# Substitutions in a minibinder against 2,4-dihydroxyhept-2-ene-1,7-dioic acid aldolase

The target is 2,4-dihydroxyhept-2-ene-1,7-dioic acid aldolase from the Parcubacteria group.

Target sequence: MEKEYDDWNKLKKDLSTKKSNIFFHKGDIWFASIGKNIGDEEDGKHSSFERPILIVRKFNNNIFLGIPLTLNEEKEGKYYHKLNSFSGSTAILSQVRLFDAKRLLRIIGKVENEELKEVKSKIRKIV

Starting binder sequence: DDDDEDDDEDDDDEESIELLKALFKLFISRLKRVPKKGIKLSDKIEKIAIKVMKALKNPDDLKNFIKNNKLLREFSSAWDNVMELLAKNQ

This is the structural model for those sequences.
Amino acid sequence: MEKEYDDWNKLKKDLSTKKSNIFFHKGDIWFASIGKNIGDEEDGKHSSFERPILIVRKFNNNIFLGIPLTLNEEKEGKYYHKLNSFSGSTAILSQVRLFDAKRLLRIIGKVENEELKEVKSKIRKIV
Amino acid sequence: DDDDEDDDEDDDDEESIELLKALFKLFISRLKRVPKKGIKLSDKIEKIAIKVMKALKNPDDLKNFIKNNKLLREFSSAWDNVMELLAKNQ
Repeated sequence: MEKEYDDWNKLKKDLSTKKSNIFFHKGDIWFASIGKNIGDEEDGKHSSFERPILIVRKFNNNIFLGIPLTLNEEKEGKYYHKLNSFSGSTAILSQVRLFDAKRLLRIIGKVENEELKEVKSKIRKIV
Repeated sequence: DDDDEDDDEDDDDEESIELLKALFKLFISRLKRVPKKGIKLSDKIEKIAIKVMKALKNPDDLKNFIKNNKLLREFSSAWDNVMELLAKNQ
């Protein structure tokens, strides 16, 4: 009888500490919520913006290294990479940064591993 | 899952370390470009910058940084603030 209370309390504790169960991997392309309002969702003036993000490296279940994508195919040069595996999109390498996985909304594609290696190499060259 | 080499993908701490180190170097370079006149950096940015500089000099600090979600989130927030300061003062 009292042990059932303990089991229930453990379940409630696990649920309260559980992060979003978003399973994401390097090479994924996700729509993500971009903006400052993840921690301030009740800010009535936020204008969150969805943007495709290429996941370059998963550091852990909560933090990943990502690159925003743009549909502007006229962007060229050292700071841009036109995706072959996800046509019509260009990775904005200069906007590489760490993202919170809670920003991830839905997956929309993947790049091939060889292209991902090329992207990682280009990131190292711009720093 | 290890059809190439000895499974260096999910356990590839060295790649993650090199990528984070590159981000740290970029962060410090950008921070140095923030105009010093009329702009006061927040205590949070200054504290993270100190930890980043220590991590660039000490591999153990860098490894501990990458394992600390709170530090990674604080760095990401400081990154955004520095980029905004640069955009507003350029």

Every structure and outcome here is a computed prediction, not a laboratory measurement.

## Trial 1: L23E + F75Y

Binder Leu23 lies against target Leu65, Val96 and Leu98, and binder Phe75 also touches Leu98. What happens with glutamate and tyrosine in their places?

Result: The pair is predicted to be strongly deleterious. No reliable pose emerges. Burying a charge among hydrophobic side chains is a likely cost, though the two effects cannot be separated.

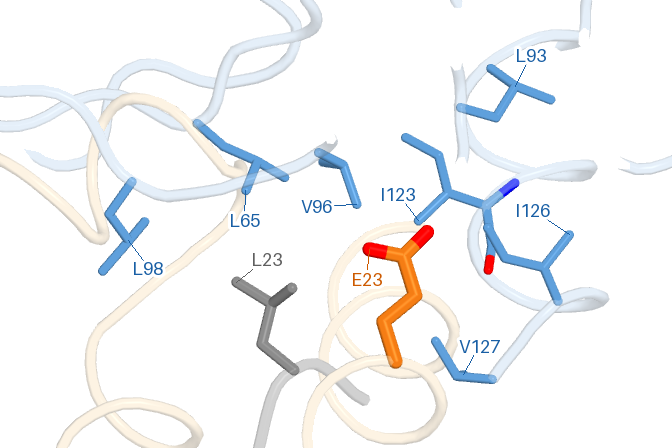
L23E overlaid on the earlier pose near target Leu65, Val96 and Leu98, with the old side chain gray, the new one orange and target residues blue. Only one of the repeated predictions is pictured each time, with dashes for its possible hydrogen bonds; a bond that most other predictions lack is treated as absent in the text.

## Trial 2: S16V + L23I

Binder Ser16 hydrogen-bonds to target Arg57 and touches Phe59, while binder Leu23 meets target Leu65, Val96 and Leu98. How do valine and isoleucine compare?

Result: Together they are predicted to be neutral, so the starting design remains the current lead. Val16 rests against Arg57 and Phe59, and Ile23 keeps Leu65 and Val96 but loses Leu98. Staying hydrophobic may be what makes position 23 tolerate the change.

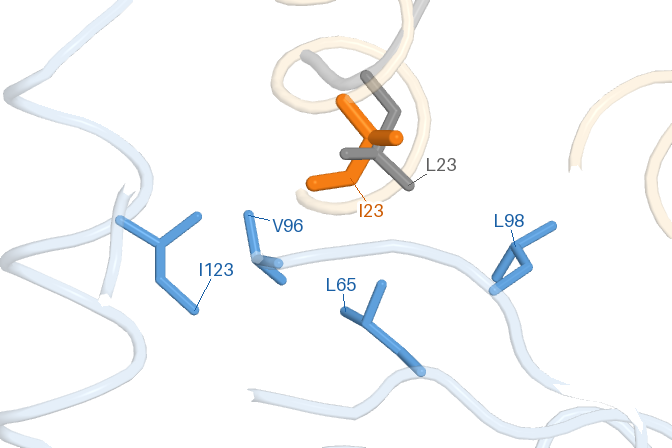
L23I with target Leu65, Val96, Leu98 and Ile123.

## Trial 3: E9G + N69Q

Binder Glu9 has no lasting target contact, and binder Asn69 hydrogen-bonds to target Asn60. What do a glycine and a longer amide do?

Result: The predicted effect is neutral, and neither is kept. Gly9 makes no steady contact either, and Gln69 touches Asn60 without the hydrogen bond. Extra length alone seems to offer little at position 69.

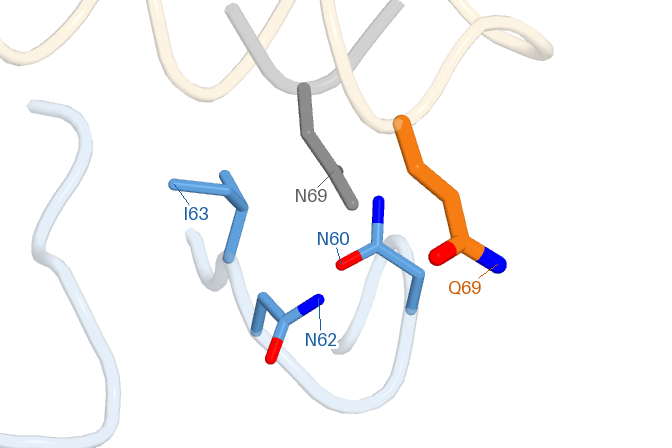
N69Q with target Asn60, Asn62 and Ile63.

## Trial 4: E15P

Binder Glu15, in the first helix, forms salt bridges with target Arg57 and Lys120. How does proline fare here?

Result: E15P is predicted to be deleterious, and the binder's placement becomes uncertain. Proline cannot pair with those positive charges and probably disturbs the helix too.

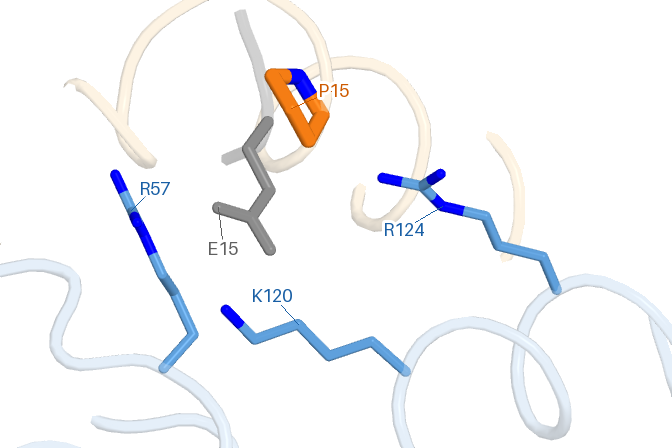
E15P overlaid on the earlier pose near target Arg57, Lys120 and Arg124.

## Trial 5: S16M + L72N

Binder Ser16 contacts target Arg57 and Phe59, and binder Leu72, in the fourth helix, sits against target Ile63 and Leu98. What follows from methionine at 16 and asparagine at 72?

Result: This combination is predicted to be highly deleterious, with no dependable pose. Asparagine may be too polar for its neighbours, methionine too large, or both.

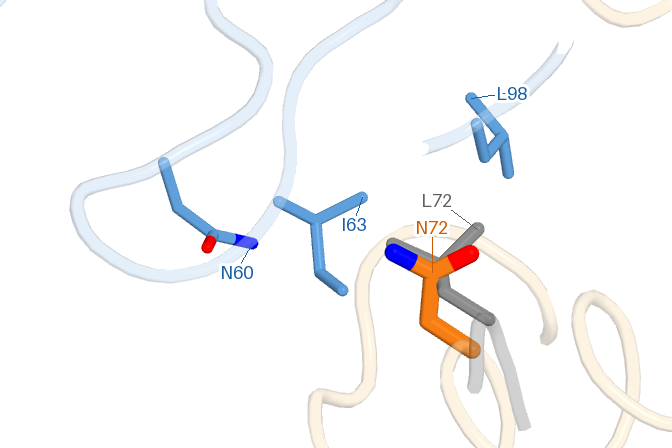
L72N overlaid on the earlier pose near target Asn60, Ile63 and Leu98.

## Trial 6: L72F

What if binder Leu72, beside target Ile63 and Leu98, becomes phenylalanine?

Result: The substitution is predicted to be deleterious, and the complex cannot be modelled with confidence. Phenylalanine is still hydrophobic, so the site probably selects for size and shape as well.

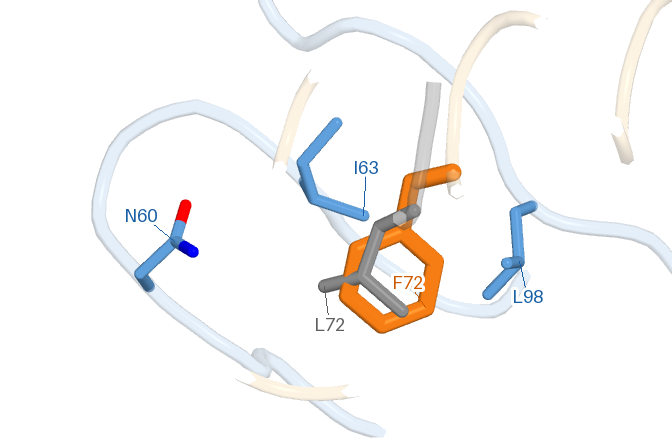
L72F with target Asn60, Ile63 and Leu98.

## Trial 7: N69L

Binder Asn69 hydrogen-bonds to target Asn60. How does leucine, similar in size but nonpolar, compare?

Result: Leucine is predicted to be deleterious and leaves the pose in doubt. This position next to the target's asparagines seems to need a polar group.

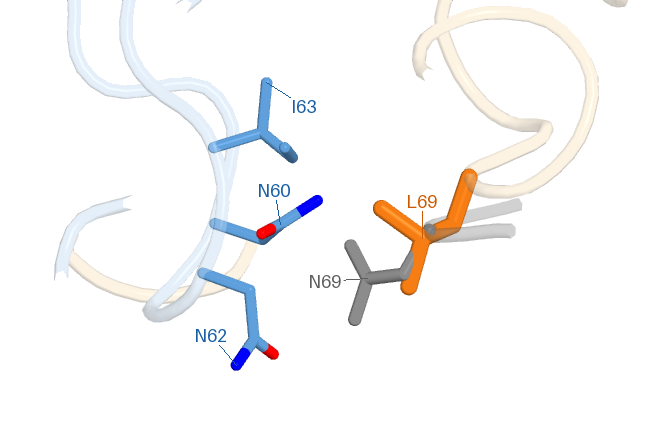
N69L with target Asn60, Asn62 and Ile63.

## Trial 8: N69E

What if binder Asn69, the partner of target Asn60, becomes glutamate?

Result: N69E is predicted to be strongly beneficial, and this variant becomes the current lead. Glu69 hydrogen-bonds to target Asn62 and lies against it, while target Phe59 now touches binder Leu72 instead of Ser16. Glutamine has similar reach but brought no gain in its paired trial, which suggests that the carboxylate, a strong hydrogen-bond acceptor, matters.

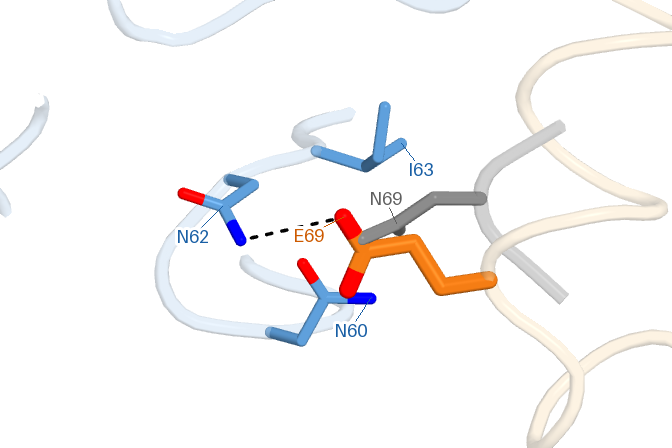
N69E with target Asn60, Asn62 and Ile63.

## Trial 9: S16V + K25R

In the current lead, binder Ser16 hydrogen-bonds to target Arg57, and binder Lys25 touches target Val127. What do valine and arginine do in their places?

Result: The pair is predicted to be deleterious. Val16 meets Arg57 and Phe59, Arg25 still reaches Val127, and the binder shifts on the target. Added bulk might cause the shift, but neither substitution can be singled out.

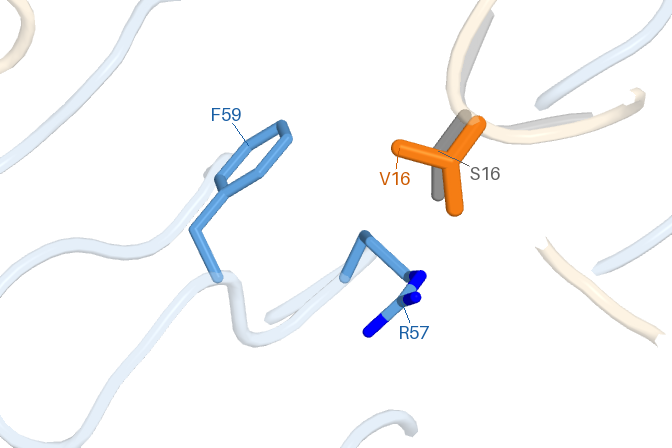
S16V with target Arg57 and Phe59.

## Trial 10: R73L

Binder Arg73 touches target Ile63 and forms a salt bridge with Asp100. What is the effect of leucine?

Result: The prediction is deleterious. Leu73 touches both target residues but cannot pair with the charge of Asp100, and that lost salt bridge is the likely cost.

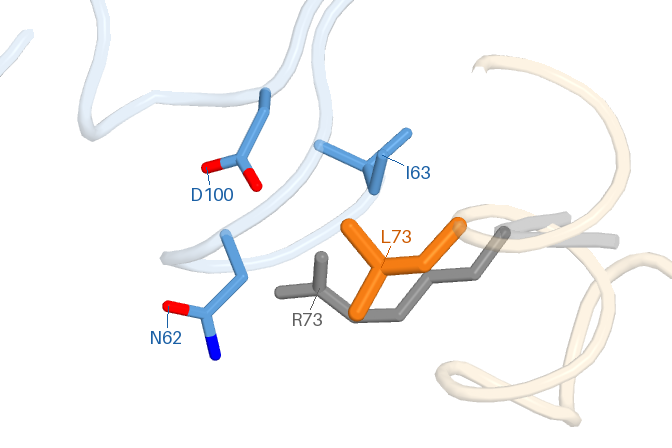
R73L with target Asn62, Ile63 and Asp100.

## Trial 11: L72W

Binder Leu72 now nestles among target Phe59, Ile63 and Leu98. How does tryptophan fare there?

Result: L72W is predicted to be severely deleterious, and no trustworthy pose is found. As with phenylalanine, the ring system is probably too bulky for a space that suits leucine.

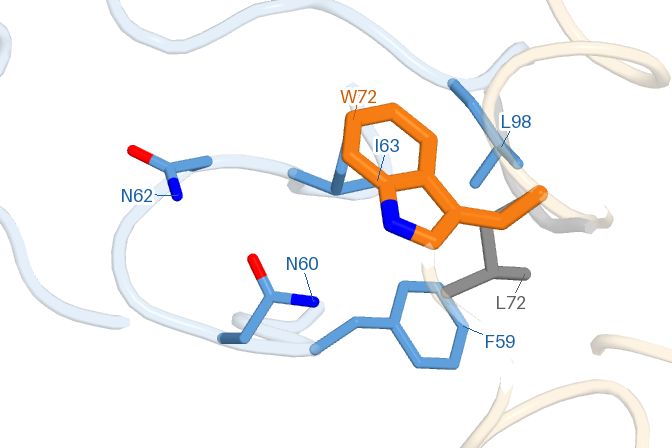
L72W overlaid on the earlier pose near target Phe59, Ile63 and Leu98.

## Trial 12: L23D

Binder Leu23 contacts target Leu65, Val96 and Leu98. What does aspartate do here?

Result: Aspartate is predicted to be strongly deleterious, leaving the binder without a convincing placement. This single substitution supports the inference that the hydrophobic patch accepts a negative charge poorly.

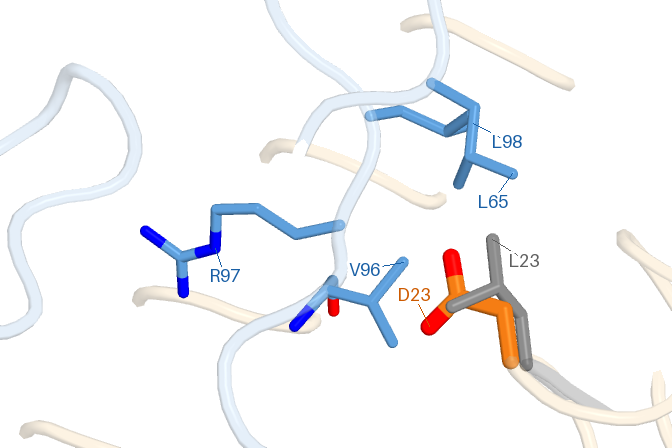
L23D overlaid on the earlier pose near target Leu65, Val96, Arg97 and Leu98.

## Trial 13: S16A

Binder Ser16 hydrogen-bonds to target Arg57. What happens when alanine removes its hydroxyl?

Result: S16A is predicted to be beneficial and joins N69E in the current lead. Ala16 rests against Arg57, so the hydrogen bond appears dispensable. Alanine may help by stabilizing the helix without adding the bulk of valine or methionine.

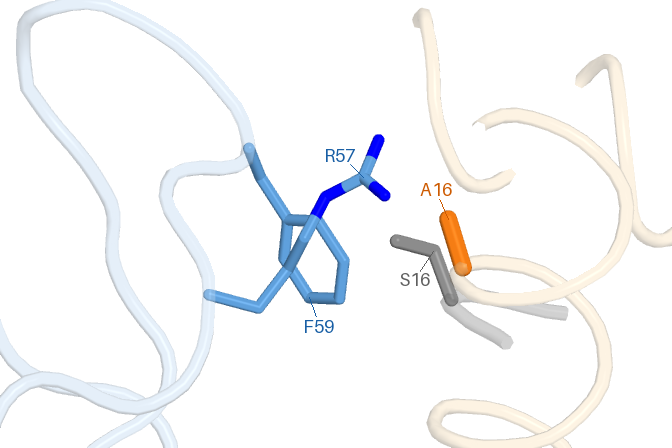
S16A with target Arg57 and Phe59.

## Trial 14: L19W

Binder Leu19 lies against target Arg57, Leu65 and Lys120. What changes with tryptophan?

Result: A deleterious effect is predicted. Trp19 keeps Leu65 and Lys120 and reaches target Ile123 and Arg124, but leaves Arg57. Binder Lys25 also loses target Val127, and binder Glu69 loses target Ile63, so the large ring may unsettle the fit elsewhere.

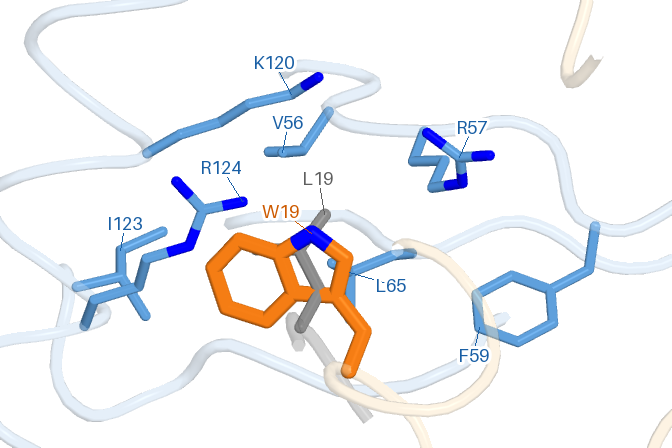
L19W with target Arg57, Leu65, Lys120, Ile123 and Arg124.

## Trial 15: E69A

Binder Glu69 hydrogen-bonds to target Asn62 and touches Ile63. How does alanine compare?

Result: E69A is predicted to be highly deleterious. Ala69 only grazes target Asn60, and binder Leu72 loses target Leu98. The glutamate's bond to Asn62 probably helps hold this part of the fourth helix in place.

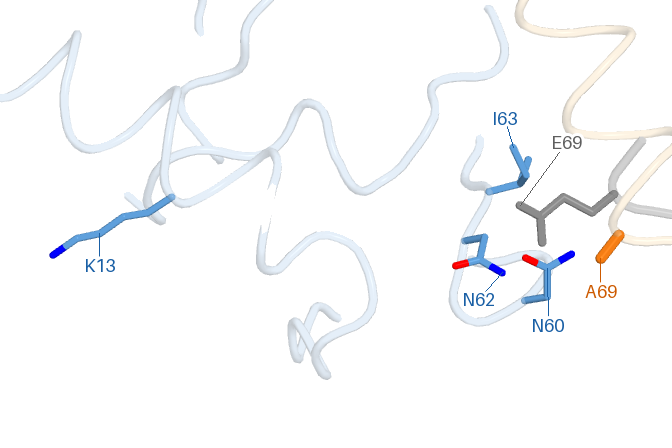
E69A with target Asn60, Asn62 and Ile63.

## Trial 16: A22S

Binder Ala22 sits against target Arg124 and Val127. What does an added hydroxyl do?

Result: Serine is predicted to be deleterious. Ser22 keeps Val127 but loses Arg124 and gains no hydrogen bond to the target. A small nonpolar group likely suits both this surface and the binder's helix better.

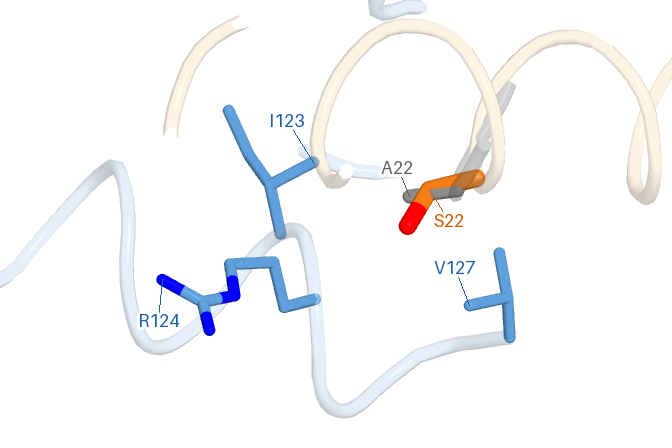
A22S with target Ile123, Arg124 and Val127.

## Trial 17: D8K + W79N

Binder Asp8, in a loop, has no lasting target contact, while binder Trp79 lies against target Arg97. What follows from lysine at 8 and asparagine at 79?

Result: The pair is predicted to be beneficial, and both enter the current lead. Lys8 makes no steady contact, and Asn79 only brushes Arg97. Binder Met83 now meets Arg97 and binder Ser76 settles against target Leu98, although binder Leu23 loses target Leu65. Removing the large ring may let the helix reseat, but the contacts do not clearly explain the gain, and neither substitution can take the credit alone.

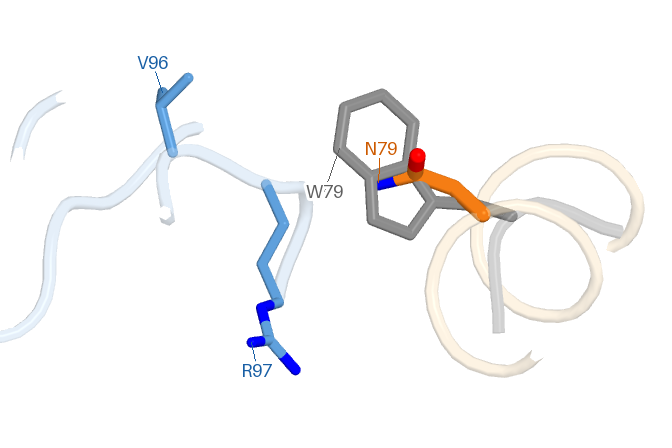
W79N with target Val96 and Arg97.

## Trial 18: L20S

Binder Leu20 touches target Phe59. What is the effect of serine?

Result: L20S is predicted to be neutral and is not kept. Ser20 makes only glancing contact with Phe59, while binder Leu23 regains target Leu65. That may compensate, or Leu20 may simply contribute little.

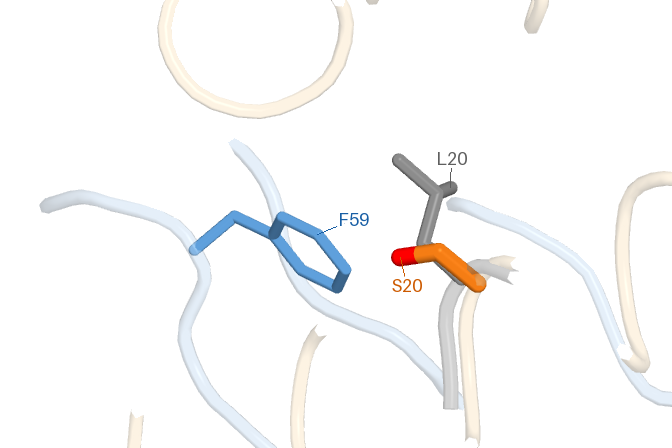
L20S with target Phe59.

## The final design

The best design overall carries D8K + S16A + N69E + W79N. It is predicted to be far better than the starting design, and its interface is modelled with confidence.

Final binder sequence: DDDDEDDKEDDDDEEAIELLKALFKLFISRLKRVPKKGIKLSDKIEKIAIKVMKALKNPDDLKNFIKNEKLLREFSSANDNVMELLAKNQ

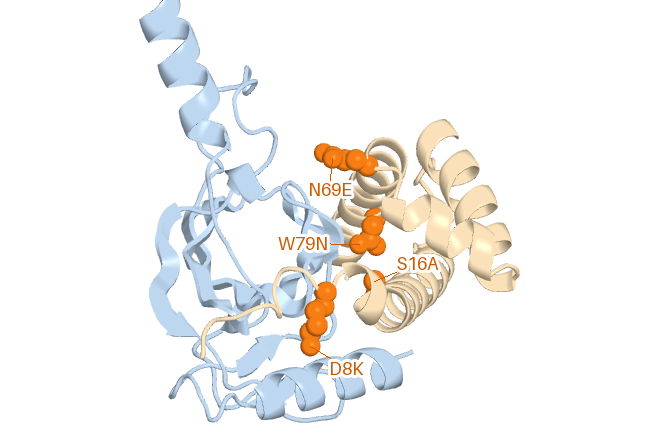
The final complex, with the target pale blue, the binder pale orange and the side chains that differ from the start as orange spheres.

## What this target wants from a binder

The predictions favor aliphatic side chains of moderate size on the target's hydrophobic strands. Binder Leu72 fits among target Phe59, Ile63 and Leu98, binder Leu23 covers target Val96 and Leu98, and binder Leu19 meets target Arg57, Leu65 and Lys120. Alanine is preferred to serine at binder positions 16 and 22, while position 20 tolerates serine.

Around this core, the predictions favor well-placed charges. Binder Glu69, bonded to target Asn62, gives the clearest gain. Binder Glu15 pairs with target Arg57 and Lys120, and binder Arg73 with target Asp100. Binder Asp80 also pairs with target Arg97, though it is not tested. Lys8 and Asn79 in the binder are supported only together.

In the binder, the predictions argue against acidic residues at 23, aromatic rings at 72, tryptophan at 19, proline at 15, and nonpolar replacements at 69 or 73.